Mutating a minibinder against XisI

The target is XisI from Cyanophyceae, possibly a single domain of the protein.

Target sequence: MAQLEKYRNSIKKVLTEYHKWVSGSANLDQESCLVFDEIHDQYFWLFMGWEGKKKIRNIQVHIRIKNDKIYIEEDWTEEGIANELLTEGVPKEDIVLAFHDPESRKFTEFAVV

Starting binder sequence: GSKPAKIVEEILAIENPEELYEFVEKYRDHDQHGFRIILRAARLLGVKLEKPFMIPAEEFAEIVLQIREKLLKLSEKEIKKLEEELKKVP

This is the structural model for those sequences.
Amino acid sequence: MAQLEKYRNSIKKVLTEYHKWVSGSANLDQESCLVFDEIHDQYFWLFMGWEGKKKIRNIQVHIRIKNDKIYIEEDWTEEGIANELLTEGVPKEDIVLAFHDPESRKFTEFAVV
Amino acid sequence: GSKPAKIVEEILAIENPEELYEFVEKYRDHDQHGFRIILRAARLLGVKLEKPFMIPAEEFAEIVLQIREKLLKLSEKEIKKLEEELKKVP
Repeated sequence: MAQLEKYRNSIKKVLTEYHKWVSGSANLDQESCLVFDEIHDQYFWLFMGWEGKKKIRNIQVHIRIKNDKIYIEEDWTEEGIANELLTEGVPKEDIVLAFHDPESRKFTEFAVV
Repeated sequence: GSKPAKIVEEILAIENPEELYEFVEKYRDHDQHGFRIILRAARLLGVKLEKPFMIPAEEFAEIVLQIREKLLKLSEKEIKKLEEELKKVP
């Protein structure tokens, strides 16, 4: 549907902008990675590489589309992915803060499910 | 009360390096919502944030100490106003 394709594009745009921002910083020890599965609507932004001698693979953002809504499963960004999506025009009723348990979601302005 | 109020109270209660790094581990490593609240507090208080992500523990500890210094200079009313702004962090 046209609405879901707009949501997919908004998600990809937001994550791509973070990826471009970080890639301009020339970090040799860690690499910013985007993984977009548009068939199953799973979207990741993560870092891979090294912190000293420790191999890392740290998810910064994990977003998925479920039941025509955007679920934010992981979000370590300063501004917050929900706010970025609001700026892109996604209505708050179509955003779920999935890093909160369902009872805690009731106290937000976003959707519970 | 509120999560921002709890975080502010915890920051002001830090008395030694052990407590500081317990706070750092809790929020930097295990509480993404609290982490974002702390970064927003840094921005609102004028504490310098150079890197947006993957902040090393020692750098995060320095940010927390700077937030603490700023909080100690605020009136009770100013702290409550800050906490209300921090409630807006999703």

All structures and effects described here come from computer prediction, and none has been confirmed by experiment.

1. Does K51->F give this binder better predicted affinity for the target than the starting sequence has? Yes, far better. K51 sits in a binder loop and makes no lasting contact, whereas phenylalanine there rests against the target's W21, V22 and S25. Nearby, the binder's M54 also gains contact with the target's N27 and Q30. The likely explanation is that a nonpolar ring can cover the tryptophan and valine, which offer little to a charged lysine. This mutant becomes the parent sequence.

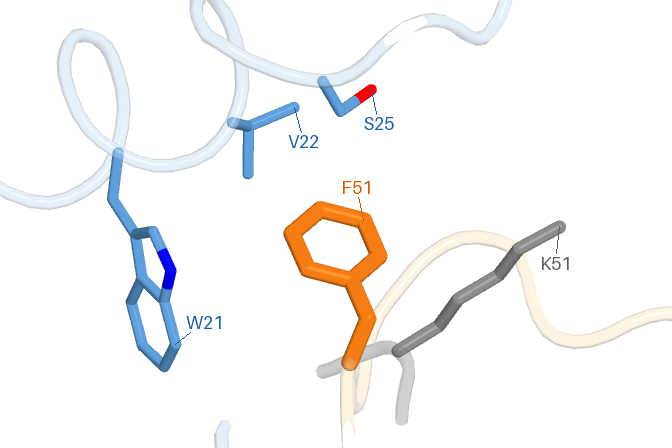
K51->F beside the target's W21, V22 and S25, with the old side chain in gray, the new one in orange and target residues in blue. Throughout, dashed lines are the polar contacts of just the one model drawn; a bond that most other predictions lack is treated as absent in the text.

2. Does the F35->Y mutant gain or lose affinity compared with the parent sequence? It is predicted to lose affinity. In the binder's third helix, either ring lies against the target's W76. Farther away, the binder's F51 loses the target's W21, and its M54 loses the target's N27. The added hydroxyl may suit this site poorly and shift the binder, though the local contacts do not show how. F35 stays.

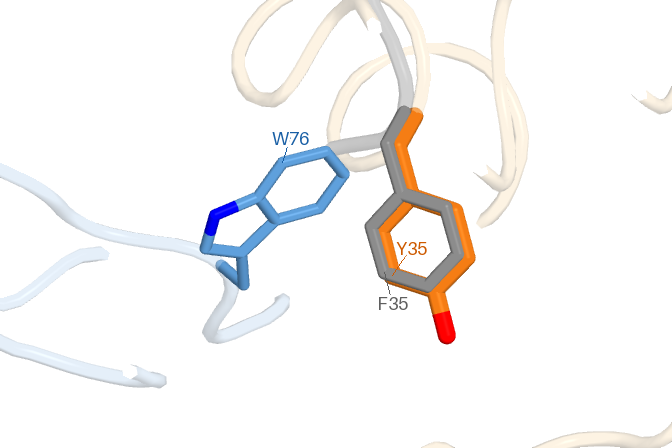
F35->Y and the target's W76.

3. Could K77->E cost the binder some of its grip on the target? No, the modelled grip stays about as before. This position is in the binder's fifth helix, and neither lysine nor glutamate keeps in touch with the target. Reversing a charge probably matters little so far from any partner. The mutation is not carried forward.

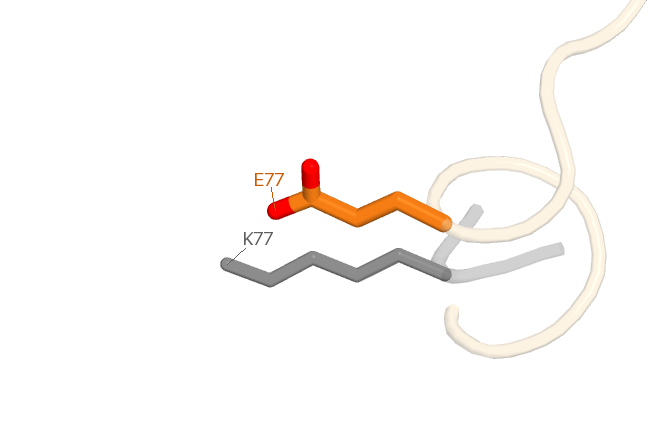
K77->E, with no target residue near enough to be drawn.

4. Is the F53->T mutant a poorer binder than the parent sequence? Yes, it is predicted to be poorer. From its loop, the binder's F53 reaches a largely aromatic cluster formed by the target's Y18, W21, V22, W45 and F47. Threonine keeps only W45 of these, although it hydrogen-bonds to the target's Q60 and the backbone of W76. The binder's R40 gains bonds to the target's E78, while its F51 loses the target's W21 and its M54 loses N27 and Q30. The new polar bonds apparently cannot make up for the missing ring, and F53 is retained.

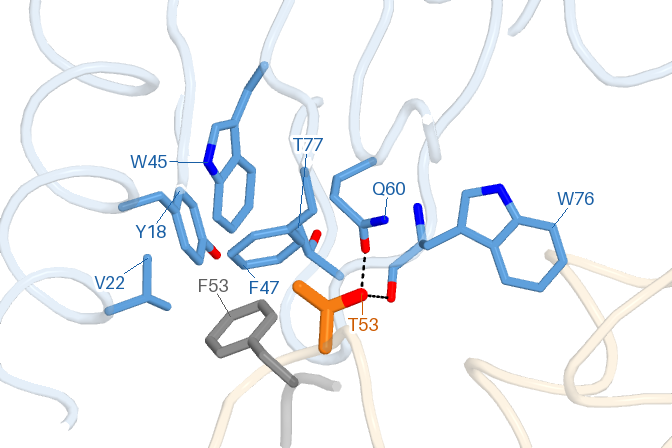
F53->T among target residues including Y18, V22, W45, F47, Q60 and W76.

5. How does R40->F come out: better binder, worse binder, or equivalent? Worse, by prediction. R40, in the binder's third helix, forms a salt bridge with the target's E79, while phenylalanine finds no regular partner. A new contact between the binder's P52 and the target's E78 does not rescue the mutant. An uncharged, greasy ring is plausibly a poor match for this acidic target loop. The parent sequence is unchanged.

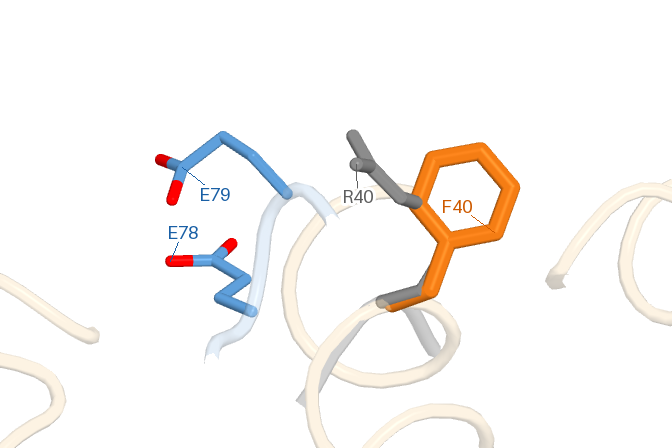
R40->F near the target's E78 and E79.

6. Does F53->L give better predicted affinity than the parent sequence has? No, far poorer. Leucine still meets the target's W45 and F47 but gives up Y18, W21 and V22 on the target helix. The binder's F51 also comes away from W21 and V22, and its M54 from the target's N27. Being hydrophobic is evidently not enough: the site seems to need the reach and flat face of a ring, which may also steady the surrounding loop. Leucine fares even worse than threonine, perhaps because it cannot add compensating hydrogen bonds through its side chain. F53 remains.

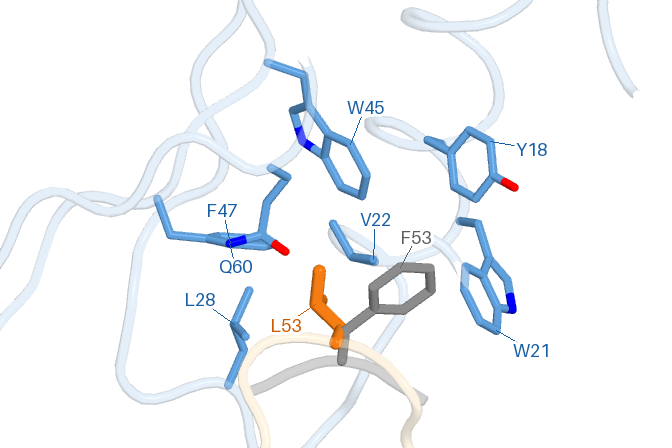
F53->L among target residues including Y18, W21, V22, W45 and F47.

7. Is affinity gained or lost in the F35->T mutant, relative to the parent sequence? The model has it lost. Threonine still touches the target's W76, but its neighbors rearrange. The binder's R36 leaves W76 for the target's E78 and a hydrogen bond to the backbone of D75, and the binder's H33 picks up the target's F99. As with tyrosine, the binder's F51 and M54 lose the target's W21 and N27, respectively. Since both a larger and a smaller hydroxyl-bearing residue fall short, a purely nonpolar ring seems the better fit against W76. The mutation is dropped.

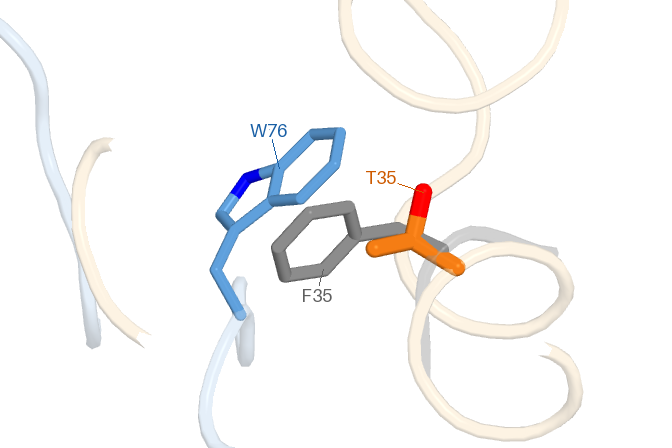
F35->T next to the target's W76.

8. Might F51->I loosen the binder's hold on the target? Yes, the predicted hold loosens. Phenylalanine covers the target's W21, V22 and S25, but isoleucine only grazes S25. The binder's F53 gains a contact with the target's T77, which is not enough to compensate. The shorter, branched side chain probably cannot span the distance to the tryptophan and valine, so the benefit of F51 seems to depend on shape as well as hydrophobicity. The parent sequence keeps F51.

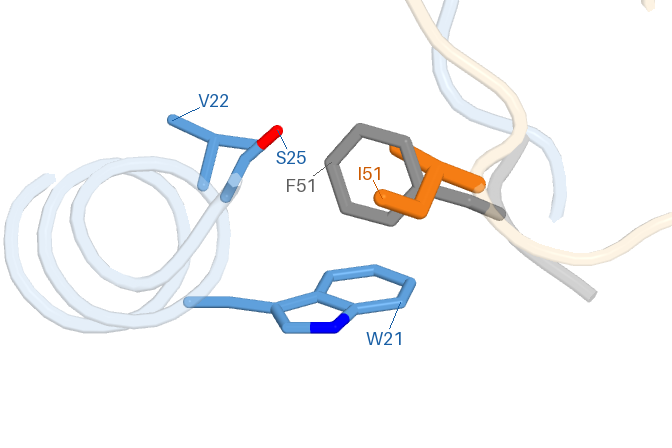
F51->I with the target's W21, V22 and S25.

9. Is the Q32->A mutant expected to bind more poorly than the parent sequence? No, it is expected to bind better. Q32, in the binder's third helix, touches the target's E74, W76 and F99 and hydrogen-bonds to the backbone of D75. Alanine keeps only W76, while the binder's R40 adds a salt bridge to the target's E78. Losing contacts can therefore accompany an improvement. Perhaps glutamine is costly to bury here, or a small, helix-favoring residue lets the helix sit more comfortably against the target. This mutant is the new parent sequence.

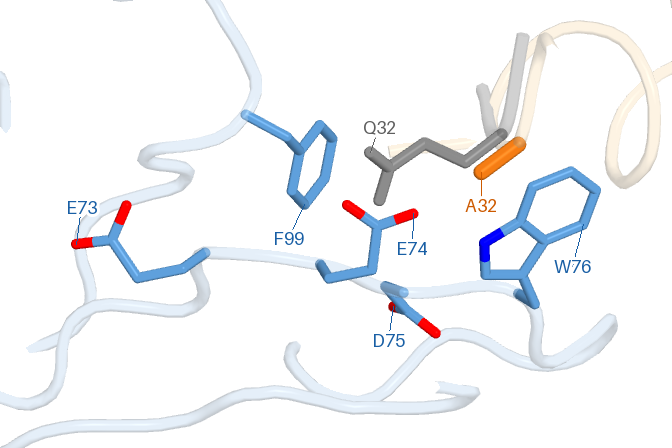
Q32->A with the target's E73, E74, D75, W76 and F99.

10. Does L39->F make a better, worse or equivalent binder? A much worse one, according to the prediction. Both side chains lean on the target's E78 from the binder's third helix, and the only other change is a new contact between the binder's F53 and the target's T77. These contacts do not explain so large a loss. One possibility is that the rigid ring is too bulky for the space beside the target loop. L39 is kept.

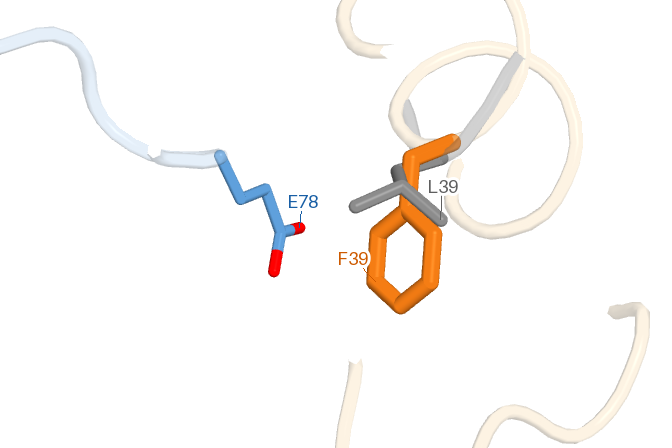
L39->F beside the target's E78.

11. Does R40->K improve on the predicted affinity of the parent sequence? No, the affinity is about equal. The binder's R40 now forms salt bridges with the target's E78 and E79, and lysine holds neither consistently. Because lysine is tolerated where phenylalanine was not, a positive charge near these glutamates may matter more than any particular salt bridge. With no clear advantage to the mutation, arginine stays.

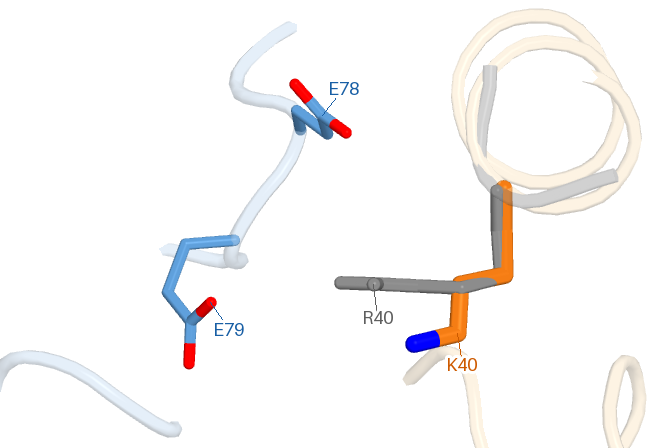
R40->K near the target's E78 and E79.

12. Does the I55->M mutant gain or lose affinity against the parent sequence? It loses computed affinity. The binder's I55 follows F53 and M54 in the loop and has no persistent contact with the target, while methionine merely brushes the target's E51. That difference does not account for the loss. Isoleucine may help to hold the binder's own loop in shape, a job that flexible methionine would do less well. The mutation is set aside.

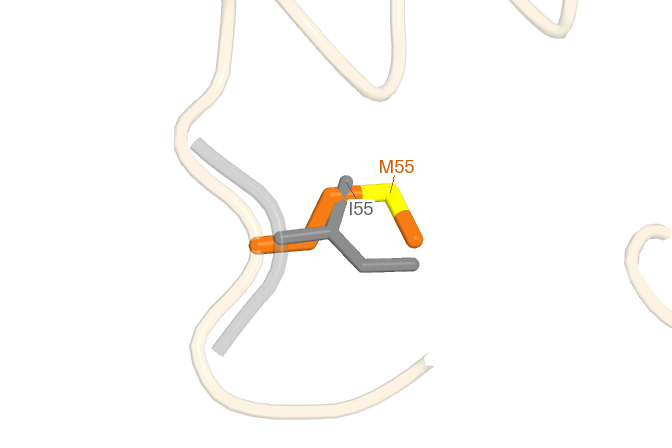
I55->M, with no target residue close enough to appear.

13. Could D31->V weaken the binder's grip? Yes, the predicted grip is much weaker. In the loop before the binder's third helix, both residues make only glancing contact with the target's W76, and the changes show up elsewhere. The binder's F51 loses the target's V22, and its M54 trades the target's N27 and Q30 for N58. The binder's R40 gains side-chain packing with the target's E78, and its P52 a backbone hydrogen bond to the same residue. Aspartate often stabilizes a turn or the start of a helix, so valine may disturb the way the binder presents its contact residues. D31 stays in place.

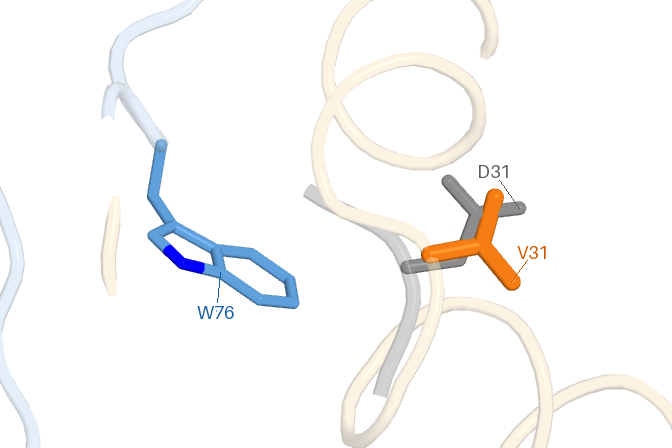
D31->V and the target's W76.

14. Is the M54->Y mutant a poorer binder than the parent sequence? In the prediction, yes. The binder's loop residue M54 lies against the target's N27, Q30 and F47. Tyrosine keeps Q30 and F47, loses N27 and hydrogen-bonds to the target's E51. Meanwhile, the binder's F51 moves off the target's W21 toward N27 and L28, and its R40 loses the salt bridge to the target's E78. The stiff ring may displace its neighbors where a pliable methionine can adapt. M54 is retained.

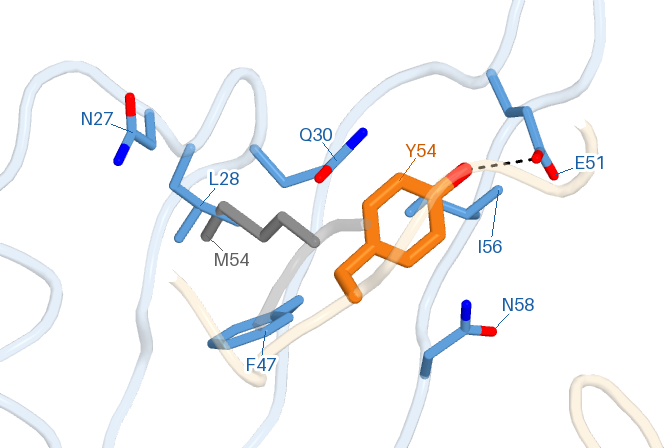
M54->Y among target residues including N27, L28, Q30, F47 and E51.

15. Where does E50->K leave the binder: better, worse, or equivalent? About equivalent in the model. Although this binder loop position is next to F51, neither side chain settles against the target. The binder's R36 gains contact with the target's E78, and its R40 loses the salt bridge to E79, with little net effect. The charge at position 50 seems unimportant, and the parent sequence keeps its glutamate.

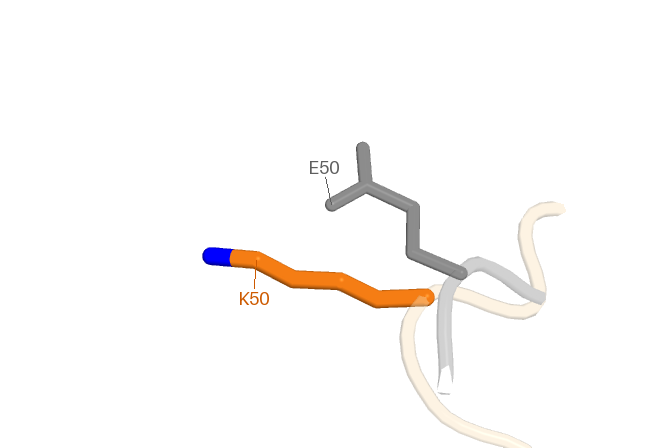
E50->K, with no target residue within drawing range.

16. Does H33->Y give better predicted affinity than the parent sequence has? Yes, better. H33, in the binder's third helix, touches the target's H100, and tyrosine keeps that contact while extending to F99. The binder's last residue, P90, also comes to rest on the target's A82 and F110. The larger ring probably covers more of this aromatic target loop, although the distant contacts may contribute too. The mutation is carried forward.

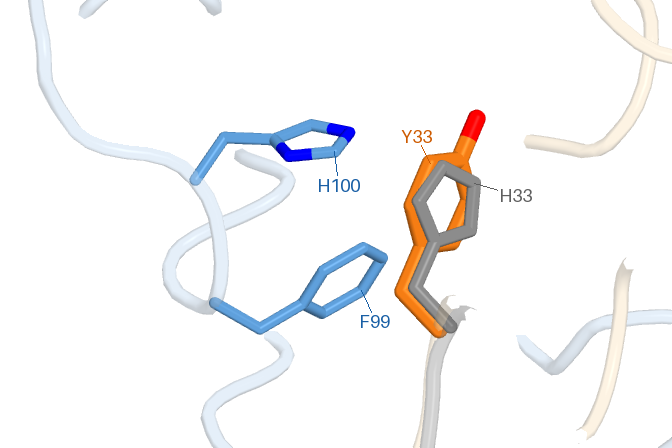
H33->Y with the target's F99 and H100.

The best design overall combines K51->F, Q32->A and H33->Y. It is predicted to bind far better than the starting sequence, and its interface is modelled with confidence.

Final binder sequence: GSKPAKIVEEILAIENPEELYEFVEKYRDHDAYGFRIILRAARLLGVKLEFPFMIPAEEFAEIVLQIREKLLKLSEKEIKKLEEELKKVP

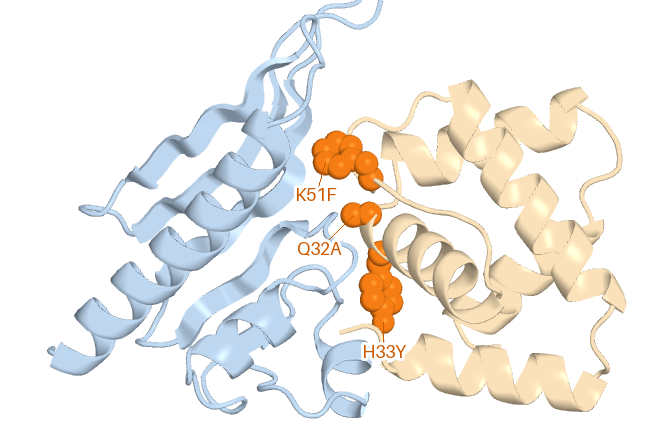
The final complex, with the target in pale blue, the binder in pale orange and the side chains that differ from the start as orange spheres.

The predictions favor a binder that engages two main parts of XisI. The first is the hydrophobic patch around the target's Y18, W21, V22, W45 and F47. It is best served by phenylalanines at binder positions 51 and 53, with a flexible methionine at 54. Smaller nonaromatic residues at 51 or 53, and tyrosine at 54, are disfavored.

The second is the target's stretch from D75 to E79, together with F99 and H100, which meets the binder's third helix. Here the predictions favor a small alanine at 32, tyrosine at 33, phenylalanine at 35, leucine at 39 and a positive residue at 40. The binder's R36 and R43 pair with the target's D75 and E78, and outside this helix its R28 pairs with the target's E51, though these arginines were never varied. Substitutions to avoid are tyrosine or threonine at 35 and phenylalanine at 39 or 40.

Away from the main contacts, charge reversals at binder positions 50 and 77 make little computed difference. The predictions do favor keeping the binder's D31 and I55, which hardly meet the target but may support the residues that do.